The target was the divalent-cation tolerance protein CutA: MKNNVKSDGDEKNALVAFSTTGNIDDARKIARELINRRLVACVNIIPQIESVYSWENEVCHDNEVLLVFKTTREHTDTLKKIVPEIHPYEVPELIFLPVVDGAPAYLQWVCKVTEK

The starting binder was a 126-residue nanobody: QVQLVESGGGLVQAGGSLRLSCAASGRIDSSYSMGWFRQAPGKEREIVGAISGYSGLTYYADSVRGRVTISRDYAQNTVYLQMNSLKPEDTAVYYCAAYKVRPKAPKFDPDSYTYWGQGTQVTVSS

Predicted structure:
């Protein structure tokens, strides 16, 4: 039973999600809002990244802040609605990656704190 | 080239409704955010409402929230402002405005708008 985190018929899967902001104050505001709504268990804030991307046929460079969310699959539709509403950017990043394995107590905690 | 032409203004009694239209020409598509602004005599131009290009999110100024609706028809390249329960304080010239979306720029920033229509007068009588 080493891979069975939950087996009651409705299985919740942990996810990692990424977003970015232009400054740390915005990242902190988003993190607090999502935690208060119980949509994420944790937000890691990496205060300085360099973003390199294409815009209008030019290569652009920005200094940004990276947010890493720990959440569950049941919240993805809500996050896709709420994050663009509260995020300052016109087109904010929000992408989800599956957690394929992890420490059982940590994954259980993620699911428990994001329950209604 | 981007051109914006407003229509639908006029004289209306307090409590009435008007629907403003803004016909866009040129390359306006989902990569443009659109907004409605107004300027009353002797006052600064102010945002009334806006619709984000890619996301379709809307914003409304506190003075009009609950009374106006902005919508966009991409097939006809037109943005609309439906105004209900009009008050004499809504009397102003109404301008349609647009800008090309920059993904990491602030949404609904009044300073981002670079294309403007000529305006249409709305007069609300008491």
């Amino acid at each position: 039973m080493k891979n069975n985190v939950k087996s009651d018929g409705d299985e919740k899967n942990a996810l990692v999600a990424f977003s970015t902001t232009g400054n740390i104050d915005d990242a902190r505001k988003i993190a607090r809002e999502l935690i208060n709504r119980r949509l994420v268990a944790c937000v890691n804030i990496i205060p300085q990244i360099e973003s390199v991307y294409s815009w209008e046929n030019e290569v652009c460079h920005d200094n940004e802040v990276l947010l890493v969310f720990k959440t569950t699959r049941e919240h993805t539709d809500t996050l896709k609605k709420i994050v663009p509403e509260i995020h300052p950017y016109e087109v904010p990043e929000l992408i989800f990656l599956p957690v394929v394995d992890g420490a059982p107590a940590y994954l259980q905690w993620v699911c428990k704190v994001t329950e209604k | 080239q981007v051109q914006l032409v407003e229509s639908g203004g006029g004289l209306v009694q307090a409590g009435g409704s008007l629907r403003l239209s803004c016909a866009a020409s040129g390359r306006i598509d989902s990569s443009y955010s659109m907004g409605w602004f107004r300027q009353a005599p002797g006052k600064e131009r102010e945002i009334v409402g806006a619709i984000s290009g890619y996301s379709g999110l809307t914003y409304y100024a506190d003075s009009v929230r609950g009374r106006v609706t902005i919508s966009r028809d991409y097939a006809q390249n037109t943005v609309y402002l439906q105004m209900n329960s009009l008050k004499p304080e809504d009397t102003a010239v109404y301008y349609c405005a647009a800008y090309k979306v920059r993904p990491k720029a602030p949404k609904f920033d009044p300073d981002s708008y670079t294309y403007w229509g000529q305006g249409t007068q709305v007069t609300v009588s008491s």

Residues are numbered sequentially along each chain, not by an antibody scheme. Every structure and outcome here was computed, and none was measured.

The site centered on a CutA loop, H87 to V91, with helix residues P84 and E85 just before it and strand residues Y53, W55, D62 and E64 nearby. In the starting model, target E90 received hydrogen bonds from all three binder CDRs, through S33, S52 and Y99. CDR3 supplied most of the other contacts. Each mutant was made from, and compared with, the best design so far, called the working design.

## Mutant 1: L57W and K107W

Introducing L57W in CDR2 and K107W in CDR3 gave a decline in predicted binding. Binder K107 had hydrogen-bonded to the backbone of target P84, E85 and H87. Tryptophan lost those bonds, keeping only the backbone-to-backbone one with target P88. Binder W57 packed against target K81 and P84 instead of P84 and E85. The lost bonds were a plausible cost, but the two mutations could not be separated, and neither was kept.

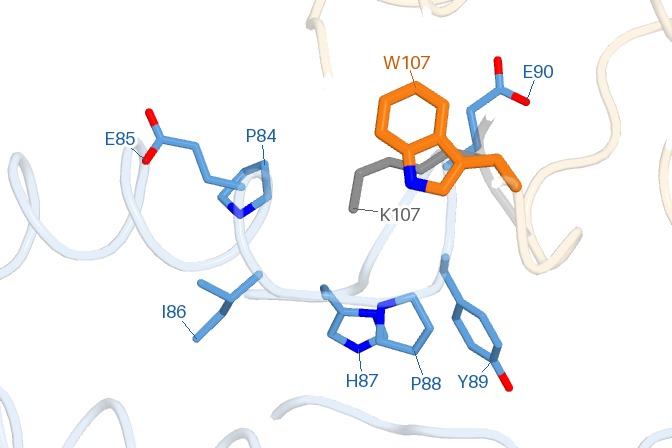
K107W beside target P84 to E90, with the old side chain gray, the new one orange and target residues blue. Only one of the repeated predictions is pictured each time, with dashes for its possible hydrogen bonds; the text goes by what most predictions agree on, which may be fewer bonds.

## Mutant 2: K104Y and P106V

K104Y with P106V, set against the working design, was predicted to be far weaker. In CDR3, K104 had formed a salt bridge with target E64 and rested against Y53 and Y89, while binder P106 only grazed the target. The mutant could not be placed reliably on CutA, leaving no new contacts to interpret, and it was dropped.

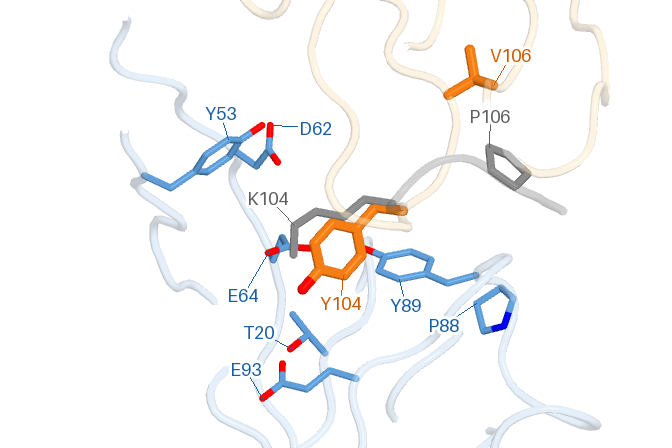
K104Y and P106V with target Y53, D62, E64, P88 and Y89.

## Mutant 3: P106L

Our calculations indicated that P106L favored complex formation. Where proline had hardly reached CutA, leucine packed against target P88 and Y89, and its longer hydrophobic side chain probably suited those two rings. Elsewhere, binder Y59 replaced L57 against target P84 and E85, and binder K104 added a salt bridge to target D62. P106L entered the working design.

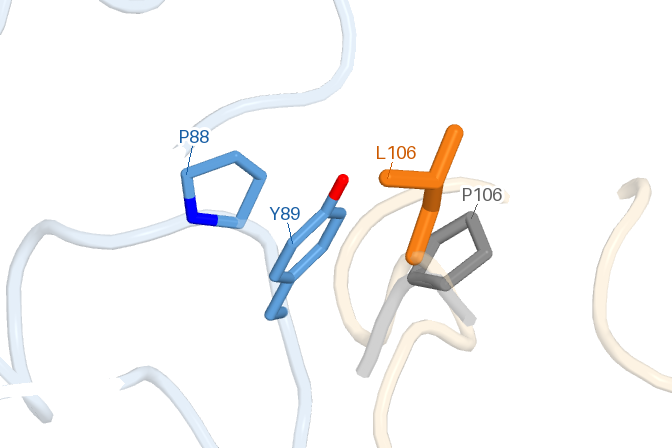
P106L with target P88 and Y89.

## Mutant 4: K104I

Under K104I, the interface was predicted to become far weaker. The lysine had formed salt bridges with target D62 and E64, which an uncharged isoleucine cannot do. That loss may have mattered in this version of the binder, but no dependable model of the complex emerged to check it. The working design kept K104.

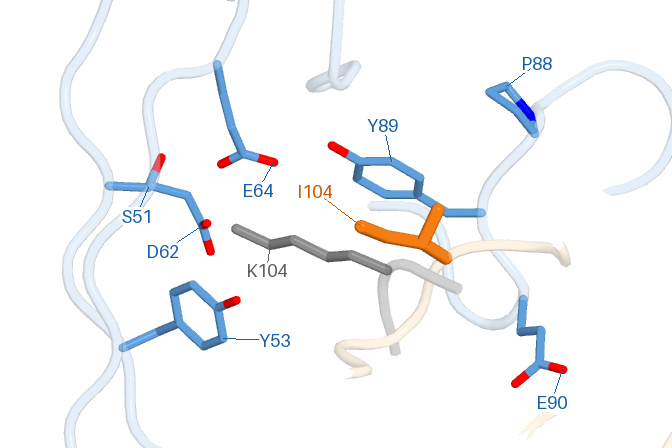
K104I among target Y53, D62, E64 and Y89.

## Mutant 5: L106F

Our model estimated that L106F diminished binding. Phenylalanine still lay against target Y89 but gave up the contact with P88. A flat, rigid ring apparently fitted this surface less well than branched leucine, so L106 stayed.

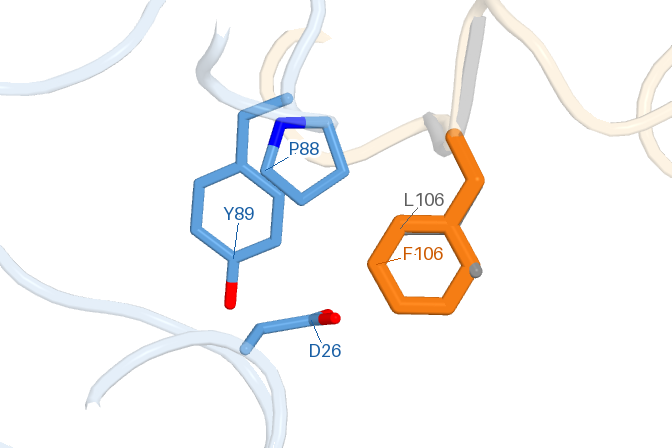
L106F with target D26, P88 and Y89.

## Mutant 6: S52P and Y99H

For the binder in complex with CutA, S52P with Y99H was predicted to enhance affinity. Both positions faced target E90. In CDR2, proline gave up serine's hydrogen bond but still packed against the glutamate; in CDR3, histidine kept tyrosine's hydrogen bond without its packing. Binder Y59 gained a hydrogen bond to E90, perhaps compensating for the serine, and binder L57 returned to target P84 and E85. Both mutations were carried forward, with their separate contributions unknown.

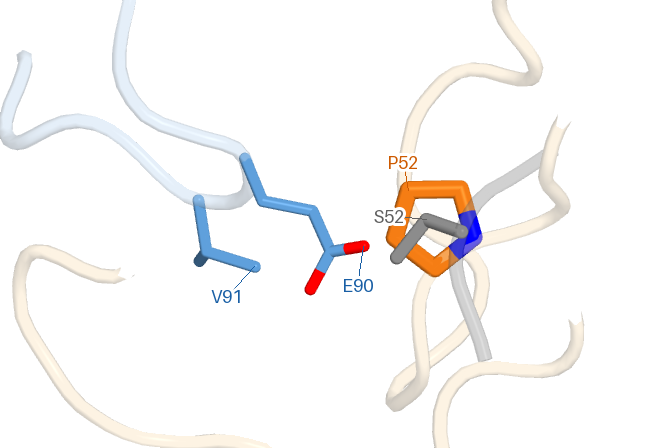
S52P with target E90 and V91.

## Mutant 7: S33P

Introducing S33P in CDR1 brought a steep decline in predicted binding. Serine had hydrogen-bonded to target E90, whereas proline, which has no donor, merely rested against it. Binder P52 also lost contact with E90. Depriving the carboxylate of a partner was the likely cost, and S33 was retained.

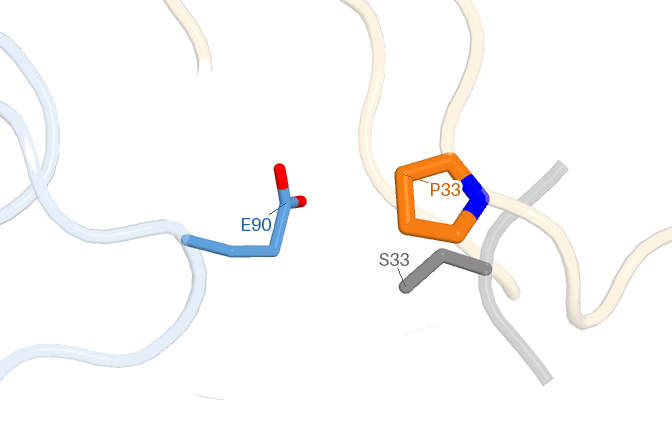
S33P beside target E90.

## Mutant 8: S33W

S33W, compared with the working design, was computed to be far weaker. Tryptophan also exchanged the hydrogen bond to target E90 for packing, and binder P52 and L57 lost contacts. Together, the two substitutions suggested that this position needed a small hydrogen-bond donor. Serine again stayed.

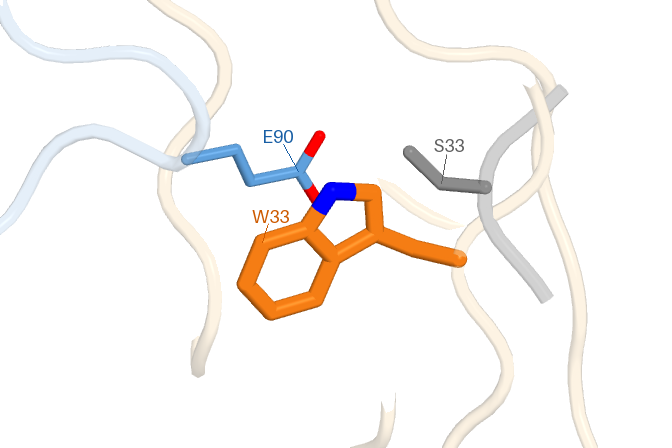
S33W beside target E90.

## Mutant 9: R102Y and L106V

Our calculations indicated that R102Y with L106V, both in CDR3, strongly disfavored complex formation. Tyrosine lay against target W55 as arginine had, while the shorter valine reached target Y89 but no longer P88. Binder V101 also lost its backbone hydrogen bond to target W55. Either mutation could have been responsible, and both were discarded.

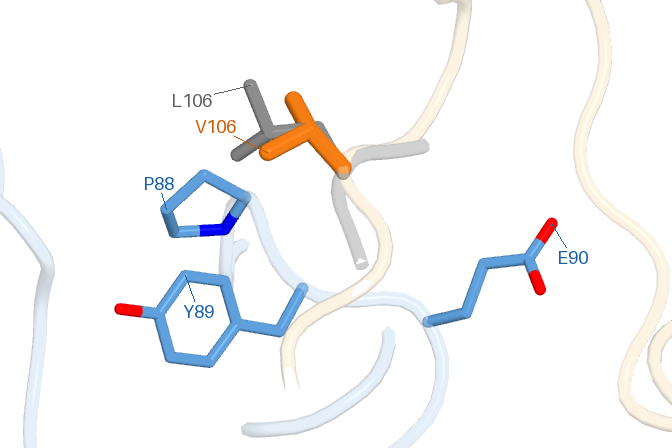
L106V with target P88, Y89 and E90.

## Mutant 10: K107Y

Under K107Y, the modelled interface became far weaker. Tyrosine packed against target P88 and E90 but made none of lysine's hydrogen bonds to the backbone of P84, E85, H87 and P88. Backbone carbonyls exposed at the end of a helix suit a flexible, positively charged donor, which probably explained the preference. K107 was kept.

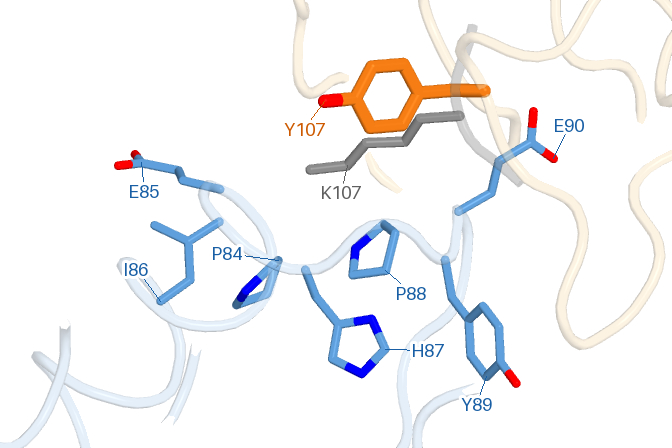
K107Y alongside target P84 to E90.

## Mutant 11: K104V and L106N

Our model estimated that K104V with L106N greatly diminished binding. Valine lost the salt bridge to target E64 and touched only Y89, while the polar asparagine kept target P88 but lost Y89. The whole binder shifted, and its Y59 no longer hydrogen-bonded to target E90. The loss could not be assigned to either mutation alone, and neither was adopted.

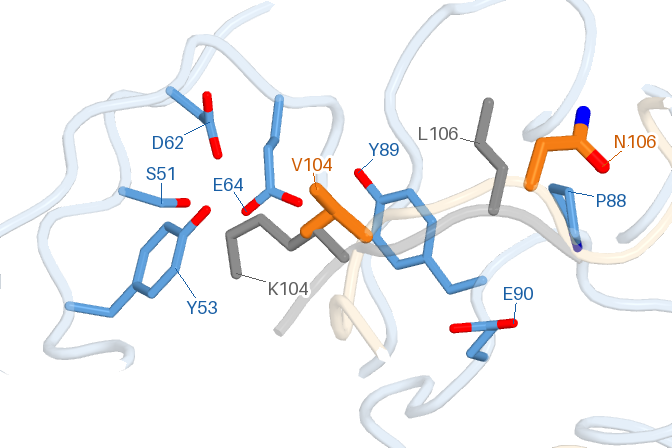
K104V and L106N with target Y53, D62, E64, P88 and Y89.

## Mutant 12: V101M

In the complex, V101M was predicted to be a strongly affinity-reducing change. The backbone of this CDR3 valine had hydrogen-bonded to target W55, whereas methionine only brushed W55, E90 and V91. A beta-branched side chain restricts its own backbone, so valine may have held the loop in position for that bond. It remained in the working design.

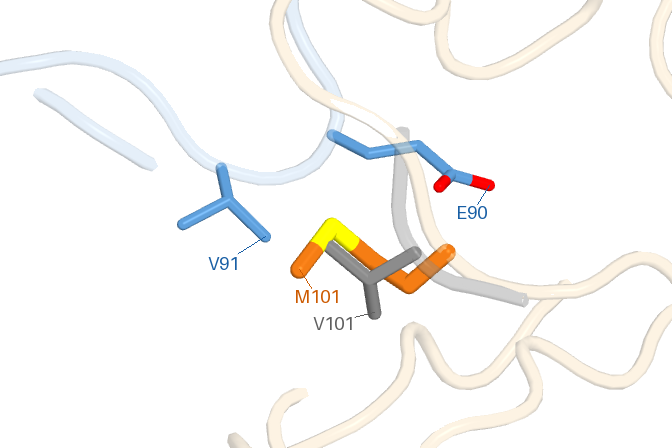
V101M near target E90 and V91.

## Mutant 13: P103L

Introducing P103L in CDR3 produced a large drop in predicted binding. Leucine kept proline's packing against target Y53 and W55 and added both packing and a backbone hydrogen bond with V91, so the local contacts did not explain the result. Binder Y59 did lose its hold on target E90, and proline's rigidity may also have mattered. The mutation was dropped.

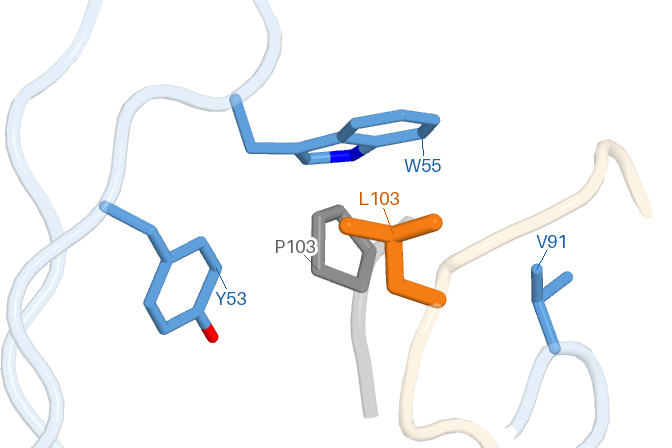
P103L with target Y53, W55 and V91.

## Mutant 14: K107E

K107E, against the working design, came out far weaker in the prediction. No reliable bound arrangement was found, so the explanation rested on chemistry. A glutamate side chain cannot donate lysine's hydrogen bonds to the target backbone, and it would bring negative charge near target E85 and E90. Lysine stayed.

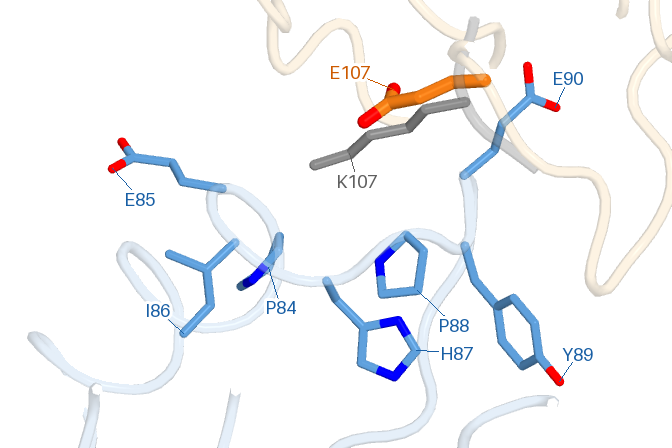
K107E alongside target P84 to E90.

## Mutant 15: K104I

Our calculations indicated that K104I, now made in the design carrying S52P and Y99H, favored complex formation. Isoleucine gave up the salt bridge to target E64 and the contact with Y53 but still packed against D62, E64 and Y89. Its neighbors gained contacts: binder R102 hydrogen-bonded to target Y53, and binder K100 and V101 packed against target E56 and V91, respectively. K104I joined the working design.

The same mutation had fared far worse in mutant 4, which lacked only S52P and Y99H. Those changes may have seated the binder so that the salt bridge became dispensable, a reminder that an outcome need not transfer between backgrounds.

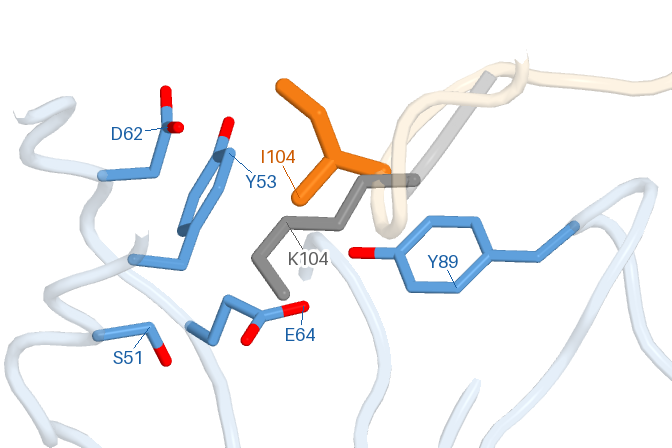
K104I with target S51, Y53, D62, E64 and Y89.

## Mutant 16: R102P

Under R102P, the predicted interface became far weaker. Proline preserved the packing against target W55 but lost arginine's hydrogen bond to target Y53. It may also have strained CDR3 by placing two prolines in a row. R102 was retained.

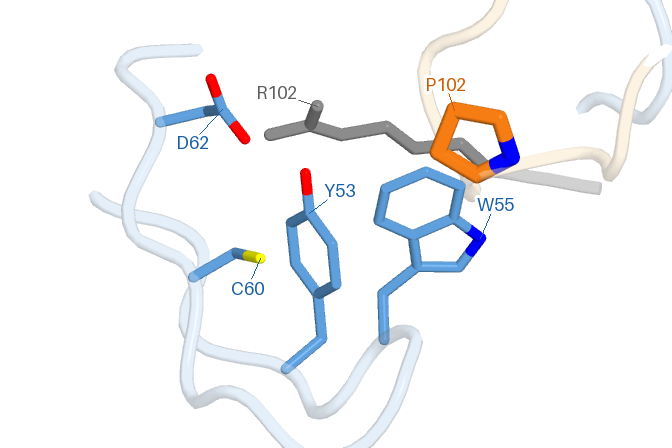
R102P with target Y53, W55, C60 and D62.

## Mutant 17: I104V

Our model estimated that I104V left binding about the same. Valine, one carbon smaller, kept contact with target D62 and Y89 and lost E64, suggesting that packing against E64 contributed little here. The working design kept I104.

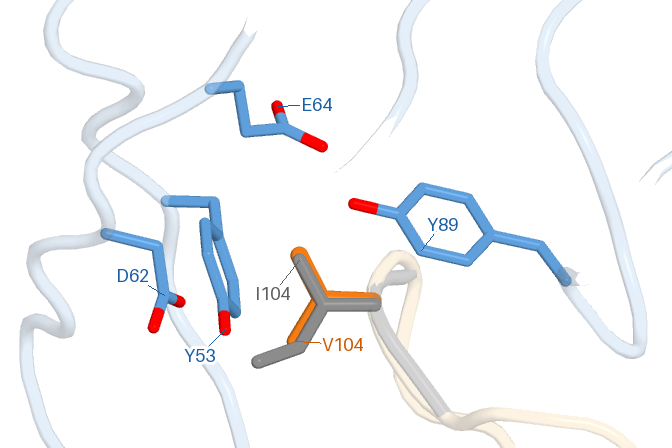
I104V with target Y53, D62, E64 and Y89.

## The final design

The best design overall was mutant 15, carrying S52P, Y99H, K104I and P106L. It was predicted to bind far better than the starting nanobody, and its interface was modelled with confidence.

Its sequence was: QVQLVESGGGLVQAGGSLRLSCAASGRIDSSYSMGWFRQAPGKEREIVGAIPGYSGLTYYADSVRGRVTISRDYAQNTVYLQMNSLKPEDTAVYYCAAHKVRPIALKFDPDSYTYWGQGTQVTVSS

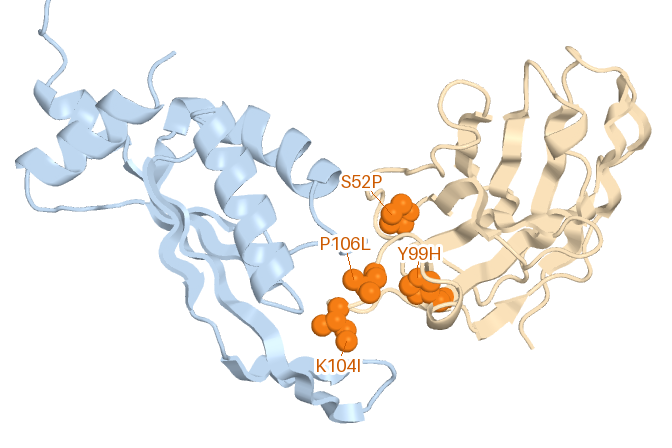
The whole final complex, with CutA pale blue, the binder pale orange and the side chains that differ from the start as orange spheres.

## What CutA wanted from a binder

The predictions favored a binder that surrounded target E90 with hydrogen bonds, here from S33, Y59, H99, Y113 and the backbone of A105. Binder position 33 did best with its small donor, and poorly with proline or tryptophan. P52 and H99 were favored as a pair. At binder position 107, the preference was for lysine reaching the target backbone around P84 to H87, with aromatic or acidic replacements to be avoided.

Along the rest of CDR3, the predictions favored leucine at 106, spanning target P88 and Y89, over proline or phenylalanine. Facing target Y53 and W55, they favored the binder's compact V101, hydrogen-bonding R102 and rigid P103; methionine, proline and leucine, respectively, were all costly there. Binder position 104 depended on context: lysine was preferred before P52 and H99 were in place, and a branched hydrophobic residue, isoleucine or valine, afterward, with L106 retained.